User: What surface does this minibinder cover on its target, a formyl transferase C-terminal domain-containing protein from Aspergillus?

Target: MSSFRGPAPLHHTLLAGRTKTGVTLQTLHVKHFDHGVILQQTPAPGFEIPNPDTCTVPELLNIVAPKGAEILLDGIRKGLFVPPIEDAGWRASQGDEPLIHAAKIKPEDRHIDWVNWTWKDINRRNRVLGPLWSKTLAVSDPTSGNPLFQQRRVILSEMEEVDTLKGCEAFSLIPGLPFVDSAHPIDRQQGKGLYVFTRDGKLIQIHQMKVEGEQNADGVRAALKARMLSDRTFHSGAADFTPFHNPLQ

Starting binder: MIKIPEDQFPGFSDEFKISLAEKASEEMKKFVDDPDELVVSKETDDDGQAFIIIRYKGEVLLKLYLN

Backbone model:
């Protein structure tokens, strides 16, 4: 079993879709104190992560921590850290699997990439990392007679895959474009759904959205209050808002 | 008794921390003469790997990796 190395191994275990993980008890090497010596380790291939497609980081920690405590207490009871020390690790006998860097989770890891991420990728990241975000254009002062558009961050919450809507098929060609059911005028959409397609053609309802500088609200209410108006919406009353922007590379 | 800094392990319940500290301290009495000098903390190594470490009077006894 490949191990993740770095400050966030549990996050990366879940992000990679792993079904197994483990714990390792070490001590310092007597002569080469920069080396660890494995005293005990979860037997290969590791223990199961229950419900790995729904497991969160706190839930995984609740499973891993007691396993770590058991190995720790057993290793102490047996005096395994008292010389002479024997290396008991199965990783050394496995030999071939690379360690994978488990970098610290950064805000950019939650920035949705509507070009490259499928719904499965978005949904997994939302579950493991918490609320994801995008950027979009919104009117900076909705009361101005000469409105200026500025980029704003939006946090998307409570995203749900839903069945397709009649008449929305053209929007599937534009991943990351938020829209409403065209059966209603945009100014009468309060309490209706806000929708977006992913690159793999899944229709997602965004139930809650927090636009920078505004309170969290249902997606349509948030988009309207922030005046996320597309050129089409501004000039023709079309059913779409300004597109979510992808990360800069 | 092993002392667990409150601010380093916010994801663990107080009951779990206390129970583990009591059990580990009891087992450590066979090997150390002053269990109150045992300290547990969460650290990262030079490669950024997070681990739980147990020290006695400043010396490292054990490292636990949760992978």
């Amino acid at each position: 079993m490949s191990s993740f190395r770095g400050p966030a191994p549990l996050h990366h275990t879940l992000l990679a879709g792993r079904t197994k993980t483990g714990v390792t008890l070490q001590t310092l090497h007597v002569k080469h104190f920069d080396h660890g010596v494995i005293l005990q380790q979860t037997p290969a291939p590791g223990f199961e992560i229950p419900n790995p497609d729904t497991c969160t980081v706190p839930e995984l920690l609740n499973i891993v921590a007691p396993k770590g405590a058991e190995i720790l207490l057993d290793g102490i009871r047996k005096g395994l850290f008292v010389p002479p020390i024997e290396d008991a690790g199965w990783r050394a006998s496995q030999g071939d699997e690379p360690l994978i860097h488990a970098a610290k989770i950064k805000p950019e890891d939650r920035h949705i990439d509507w070009v490259n991420w499928t719904w499965k990728d978005i949904n997994r990241r939302n579950r493991v990392l918490g609320p994801l975000w995008s950027k979009t254009l919104a009117v900076s002062d909705p009361t101005s007679g000469n409105p200026l558009f500025q980029q704003r961050r939006v946090i998307l919450s409570e995203m749900e895959e839903v069945d397709t809507l009649k008449g929305c098929e053209a929007f599937s060609l534009i991943p990351g474009l938020p829209f409403v059911d065209s059966a209603h005028p945009i100014d009468r959409q309060q309490g209706k759904g806000l929708y977006v397609f992913t690159r793999d053609g899944k229709l997602i309802q965004i139930h809650q959205m927090k636009v920078e500088g505004e309170q969290n609200a249902d997606g349509v209410r948030a988009a309207l209050k922030a005046r996320m108006l597309s050129d089409r919406t501004f000039h023709s009353g079309a059913a779409d808002f300004t597109p979510f922007h992808n990360p800069l590379q | 008794m092993i002392k667990i800094p409150e601010d380093q392990f916010p994801g663990f319940s107080d009951e779990f921390k206390i129970s583990l500290a009591e059990k580990a301290s009891e087992e450590m009495k066979k090997f150390v003469d002053d269990p109150d000098e045992l300290v547990v903390s969460k650290e990262t190594d030079d490669d950024g790997q997070a681990f739980i470490i147990i020290r006695y009077k400043g010396e490292v006894l054990l490292k636990l990796y949760l992978n």

Model: It covers a largely hydrophobic helical face, including target Ala65, Leu72 and Ile76, a strand running from Thr24 to Leu28, and nearby loops bearing Arg5 and Phe81. All structures and effects here are computed rather than measured, with each effect coming from a comparison of predicted interfaces.

User: What does Phe31Met do in the binder?

Model: Predicted affinity falls sharply. Phe31 sits in a loop and rests against target Gly79, Phe81 and Val82, whereas the methionine variant cannot be placed reliably. This patch probably suits a broad, rigid ring better than a flexible chain.

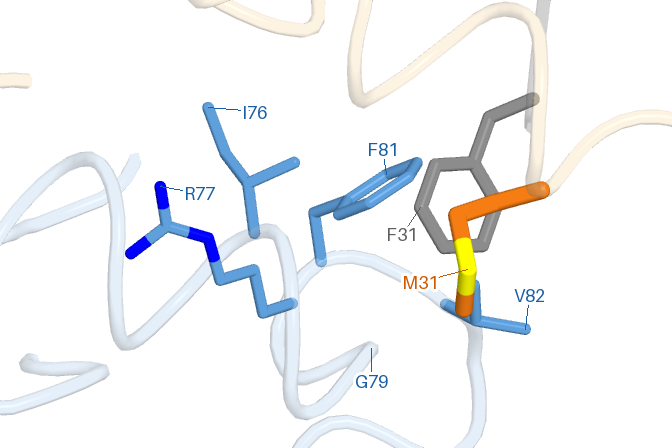
Phe31Met, with the old side chain gray, the new one orange, and target residues including Gly79, Phe81 and Val82 blue. Each close-up shows one of several predicted models, with close polar atoms joined by dashes; a bond that most other predictions lack is treated as absent in the text.

User: And Leu64Lys?

Model: It is predicted to impair binding severely. Leu64, on the binder's third strand, fits against target Leu25 and Gly68. Lysine leaves no dependable pose, plausibly because burying a charge there is costly.

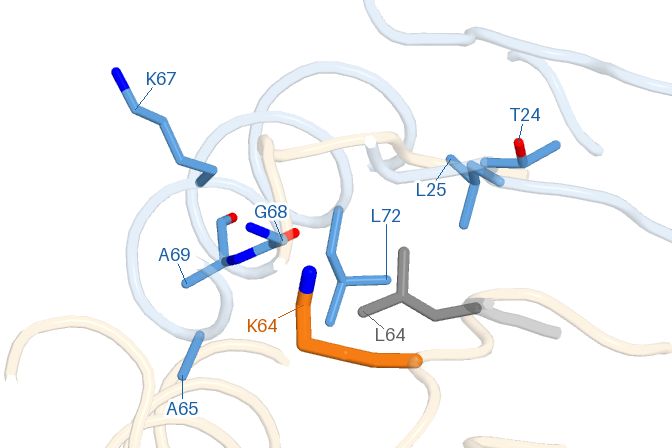
Leu64Lys overlaid on the parent pose, near target Leu25, Gly68 and Leu72.

User: What about Lys63Leu with Leu66Arg?

Model: Predicted affinity falls, and the binder shifts. Its position 63 trades a backbone hydrogen bond with target Gln26 for contact with target Leu28. Loop position 66 loses target Val23 and Val64 without finding a steady replacement. Either loss could matter.

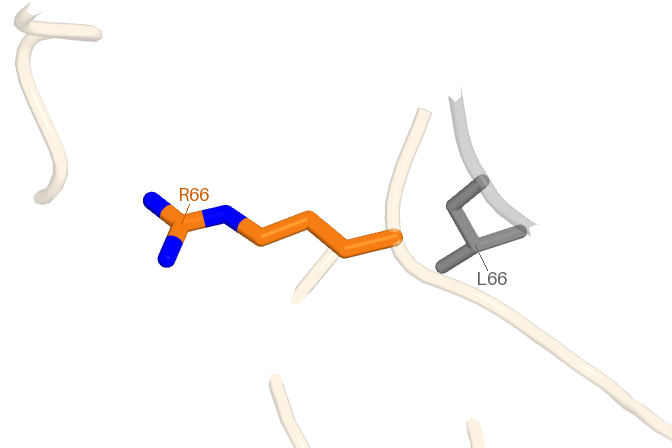
Leu66Arg, with the parent binder overlaid on the new pose.

User: How do Leu62Arg and Tyr65Phe fare together?

Model: They are predicted to impair binding greatly, and the binder's placement becomes uncertain. Its Leu62 normally nestles among target Leu25, Ile76 and Phe81, while its Tyr65 pairs backbones with target Thr24. A charge in that greasy cluster seems more disruptive than a missing hydroxyl, though the effects are not separated.

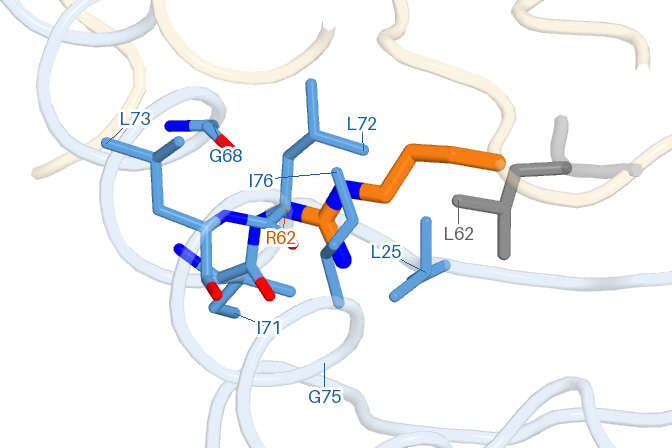
Leu62Arg overlaid on the parent pose, near target Leu25, Leu72 and Ile76.

User: Leu61Thr with Leu64Thr?

Model: Predicted affinity falls steeply. Binder Leu61 touches target Phe81 and makes a backbone hydrogen bond to target Thr27, while binder Leu64 covers target Leu25 and Gly68. No trustworthy pose emerges with the threonines, which suit strands but may be too short and polar here.

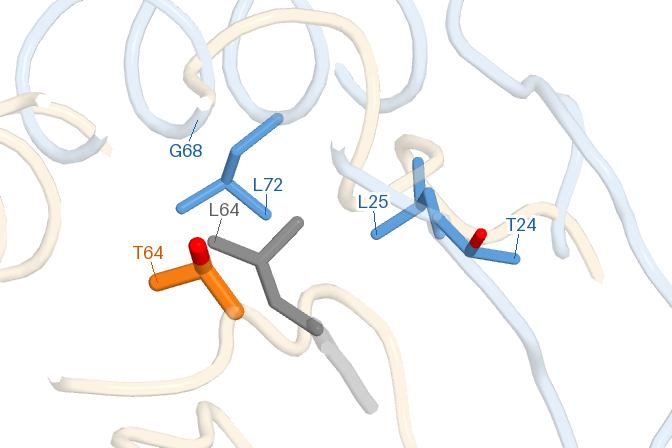
Leu64Thr overlaid on the parent pose, beside target Leu25, Gly68 and Leu72.

User: What happens with Met28Leu?

Model: It is predicted to impair binding. From the binder's first helix, Met28 reaches both Ile76 and Phe81 of the target. Leucine keeps only Ile76, and the binder sits differently, suggesting that methionine's reach and flexibility matter.

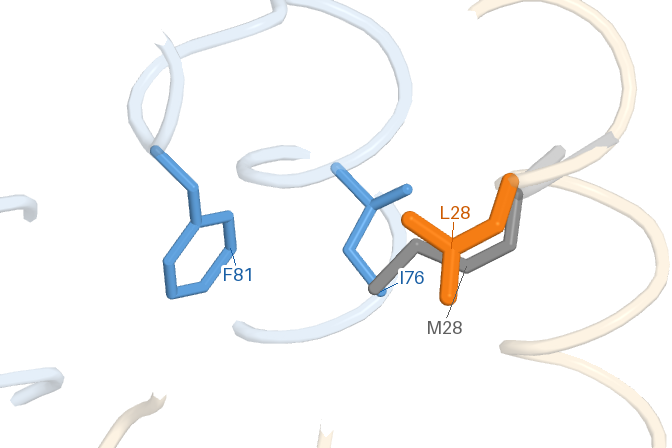
Met28Leu beside target Ile76 and Phe81.

User: And Asp45Glu with Asp47Ser?

Model: Predicted affinity rises, so this variant replaces the start as the parent sequence. Binder Asp45 grazes target Arg5 and binder Asp47 forms a salt bridge with it, yet neither replacement holds a steady contact. Meanwhile, binder Tyr65 leaves target Gln26 for Pro9 and a hydrogen bond to the Phe4 backbone. The benefit may be indirect, and neither mutation can take sole credit.

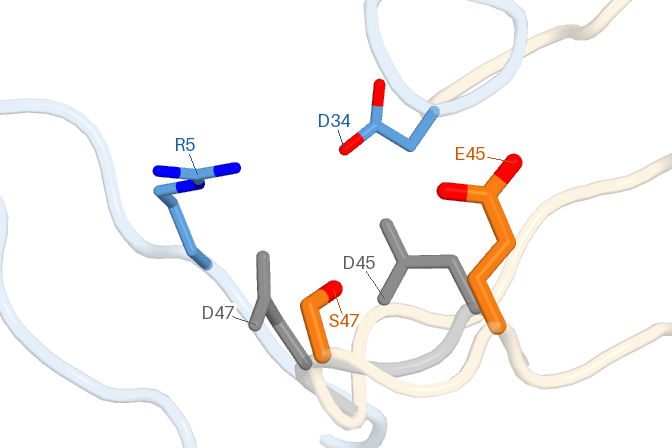
Asp45Glu and Asp47Ser with target Arg5 and Asp34.

User: What do Gly48Ala and Asn67Glu do?

Model: Predicted affinity is essentially unchanged, and the parent sequence stays. Binder position 48 only brushes the target either way. Glu67, at the binder's end, adds salt bridges to target Arg5 and Arg91 and hydrogen bonds to target Ser3 and Thr24. These gains may be offset by the cost of shedding water, or by losses such as binder Tyr65's bond to target Phe4.

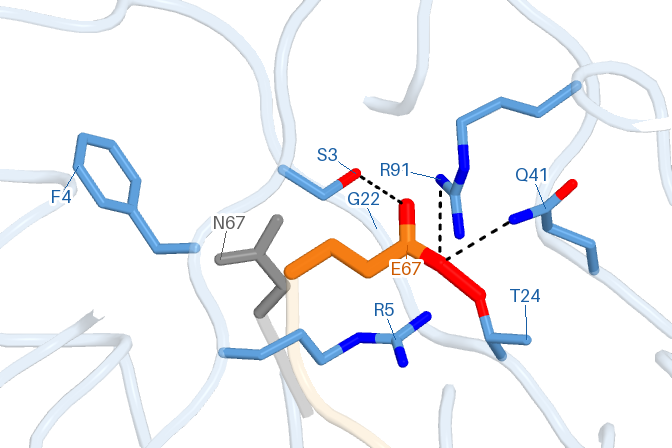
Asn67Glu among target Ser3, Arg5, Thr24 and Arg91.

User: How about Phe12Lys plus Met28Asp?

Model: There is a large fall in predicted affinity, with no reliable pose. In the parent sequence, Phe12 lies against target Leu61 and Ala65, and Met28 against target Ile76 and Phe81. Both mutations bring charge to nonpolar surfaces, so either could be responsible.

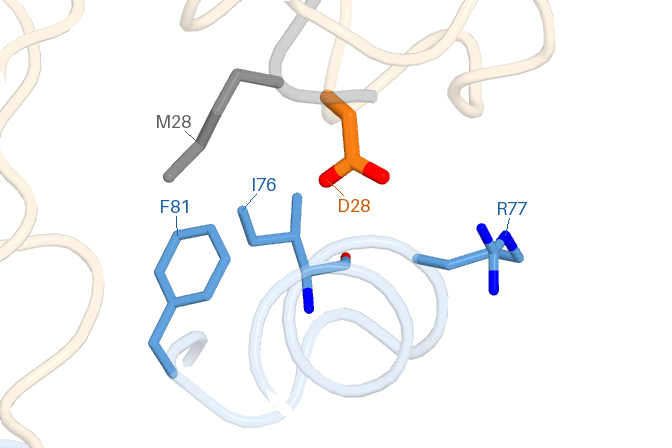
Met28Asp overlaid on the parent pose, near target Ile76, Arg77 and Phe81.

User: Ala50Ser with Val60Ile?

Model: Predicted affinity holds about level, so neither is kept. Position 50, on the binder's second strand, still skims target Gly6 and Pro7, and isoleucine meets target Leu28 as valine does. The extra hydroxyl and carbon appear to add little.

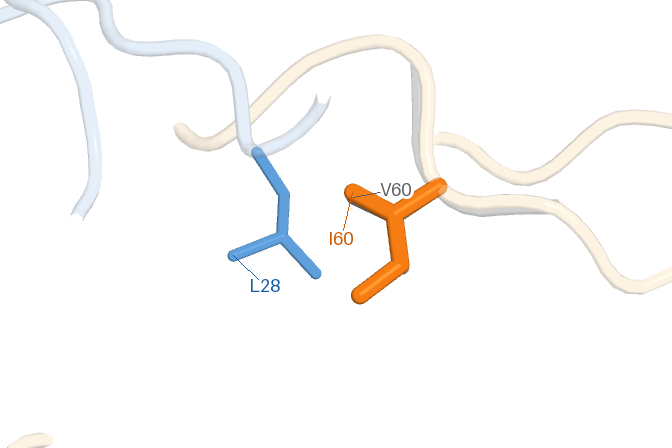
Val60Ile beside target Leu28.

User: What comes of Lys63Tyr with Leu64Arg?

Model: This variant is predicted to impair binding drastically, and where it sits on the target is unclear. In the parent sequence, Lys63 pairs backbones with target Gln26, and Leu64 tucks against target Leu25 and Gly68. Arginine likely brings the same problem of buried charge as lysine does at position 64, although the tyrosine may share the blame.

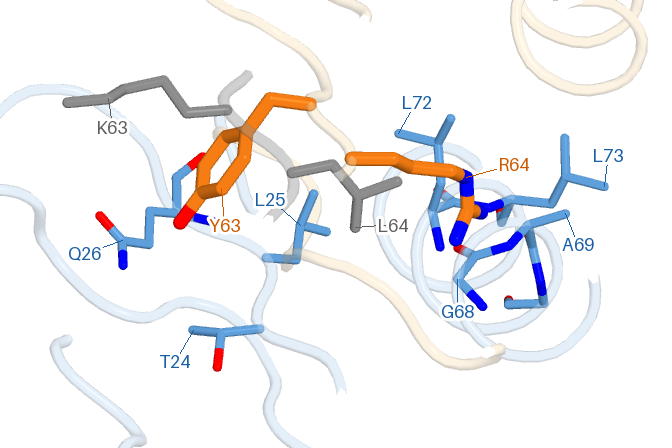
Lys63Tyr and Leu64Arg overlaid on the parent pose, near target Leu25, Gln26, Gly68 and Leu72.

User: What about Val40Met with Ala50Pro?

Model: The pair is predicted to improve binding and joins the parent sequence. Position 40, on the binder's first strand, has no lasting target contact before or after, while Pro50 adds a light touch on target Pro9 to those on Gly6 and Pro7. Binder Leu62 and Leu64 both gain target Leu72, and binder Tyr65 returns from target Phe4 and Pro9 to Gln26. Proline's rigidity might help seat the sheet, but Met40 could also contribute.

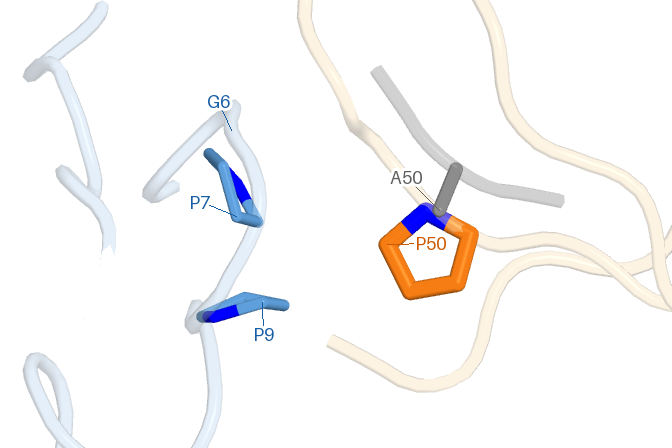
Ala50Pro beside target Gly6, Pro7 and Pro9.

User: And Glu45Met with Lys63Arg?

Model: Predicted affinity falls. Binder position 45 has no steady partner on the target in either form, and Arg63 keeps the backbone hydrogen bond with target Gln26, so the mutated residues' own contacts do not explain the result. Elsewhere, binder Leu64 loses target Leu72, and binder Leu66 leaves target Val23 while picking up Pro9, Leu10 and Thr21. That hints at a less favorable seating of the third strand.

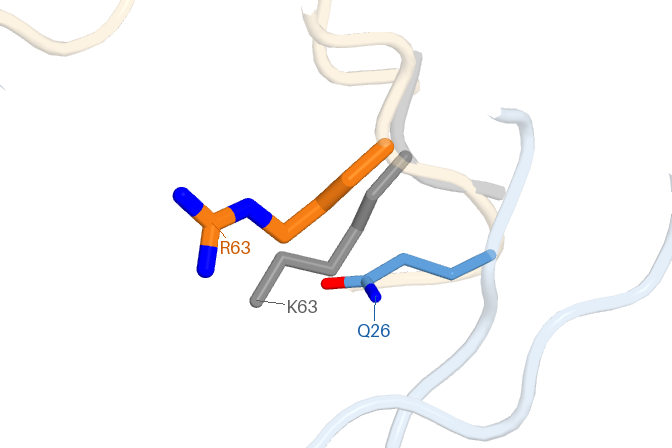
Lys63Arg beside target Gln26.

User: What does Ser47Asp do?

Model: Predicted affinity rises, and the mutation is carried into the parent sequence. In this binder loop, serine only grazes target Gly6 and Pro7, whereas aspartate restores the salt bridge with target Arg5. Pairing those opposite charges is the likely reason. It also suggests that the earlier gain with Asp45Glu and Asp47Ser comes despite the serine, though the surrounding sequence differs between the two comparisons.

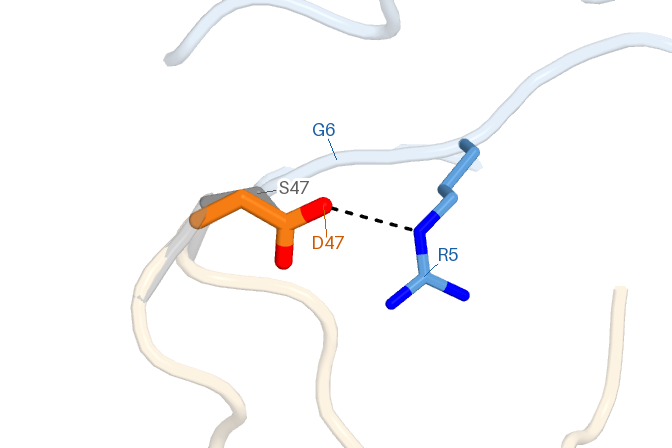
Ser47Asp beside target Arg5 and Gly6.

User: How does Leu64Phe fare?

Model: It is predicted to impair binding heavily. Phenylalanine meets target Leu25, Gly68 and Leu72 just as leucine does, but nearby binder Leu62 loses its hold on Leu72. Being hydrophobic seems insufficient here: the larger, flat ring may fit the space between the target's strand and helix poorly and disturb the packing around it.

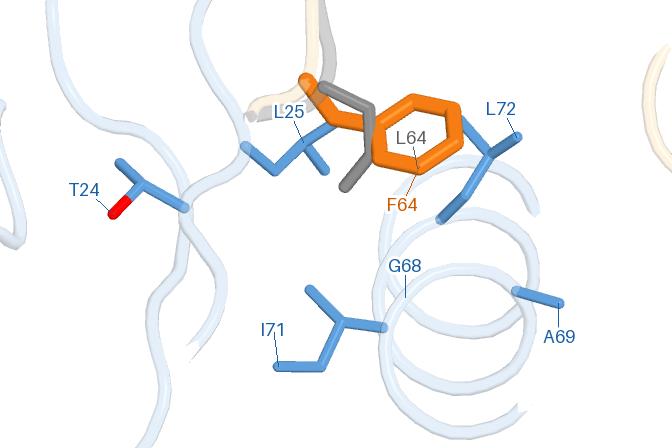
Leu64Phe among target Leu25, Gly68 and Leu72.

User: And Phe31Val with Leu64Trp?

Model: Predicted affinity falls a long way. Binder Val31 retains target Phe81 but no longer reaches Gly79 or Val82. Binder Trp64 keeps leucine's partners and adds target Ala69 and a hydrogen bond to the Gly68 backbone, yet binder Leu20 and Leu62 both lose target Leu72. One side chain is probably too small and the other too bulky, though their shares cannot be told apart.

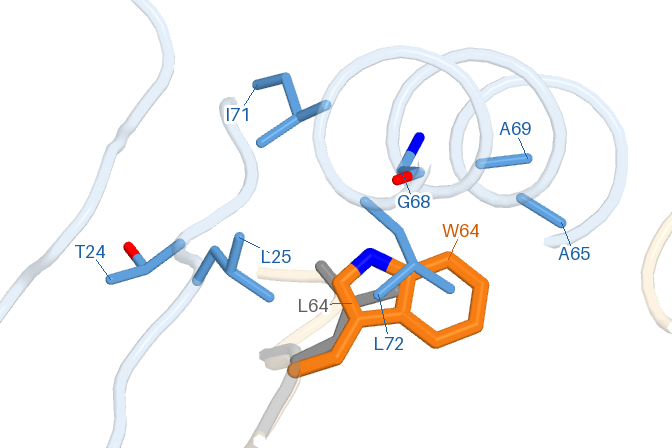
Leu64Trp among target Leu25, Gly68, Ala69 and Leu72.

User: Which variant comes out best overall?

Model: It is the parent sequence as it stands after Ser47Asp: MIKIPEDQFPGFSDEFKISLAEKASEEMKKFVDDPDELVMSKETEDDGQPFIIIRYKGEVLLKLYLN

It differs from the start by Val40Met, Asp45Glu and Ala50Pro, with position 47 back to aspartate. Its predicted affinity is far higher than the start's, and its interface is modelled with confidence.

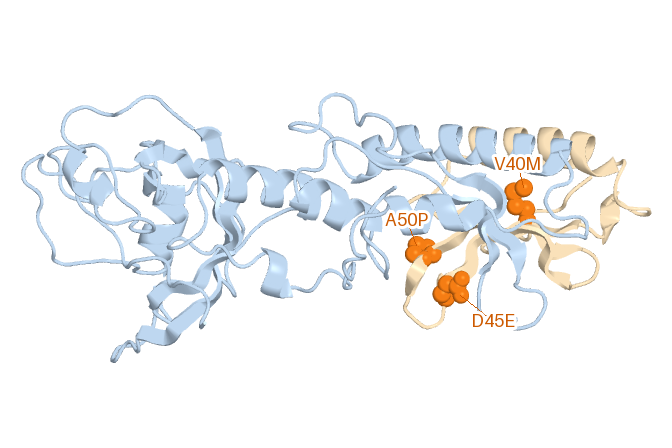
The whole final complex, with the target pale blue, the binder pale orange, and Val40Met, Asp45Glu and Ala50Pro shown as orange spheres.

User: So what does this target want from a binder?

Model: The predictions favor a binder strand that pairs its backbone with target Thr24 and Gln26 through positions 63 and 65, while leucines at 62 and 64 press against target Leu25 and Leu72. Position 64 looks especially demanding, since every variant with a charged, polar or aromatic residue there does far worse. Around target Phe81, they favor a broad aromatic ring at binder position 31 and a long, flexible methionine at 28. At the edge, an aspartate at binder position 47 suits target Arg5. Binder Met40 and Pro50 are favored as a pair, and Glu45 stays with them, though none is assessed alone.

The things to avoid are charge on the hydrophobic face, shorter side chains at its anchor points, and extra bulk that may cost neighboring residues their contact with target Leu72. Added polar contacts at the rim, as with binder Glu67, do not necessarily raise predicted affinity.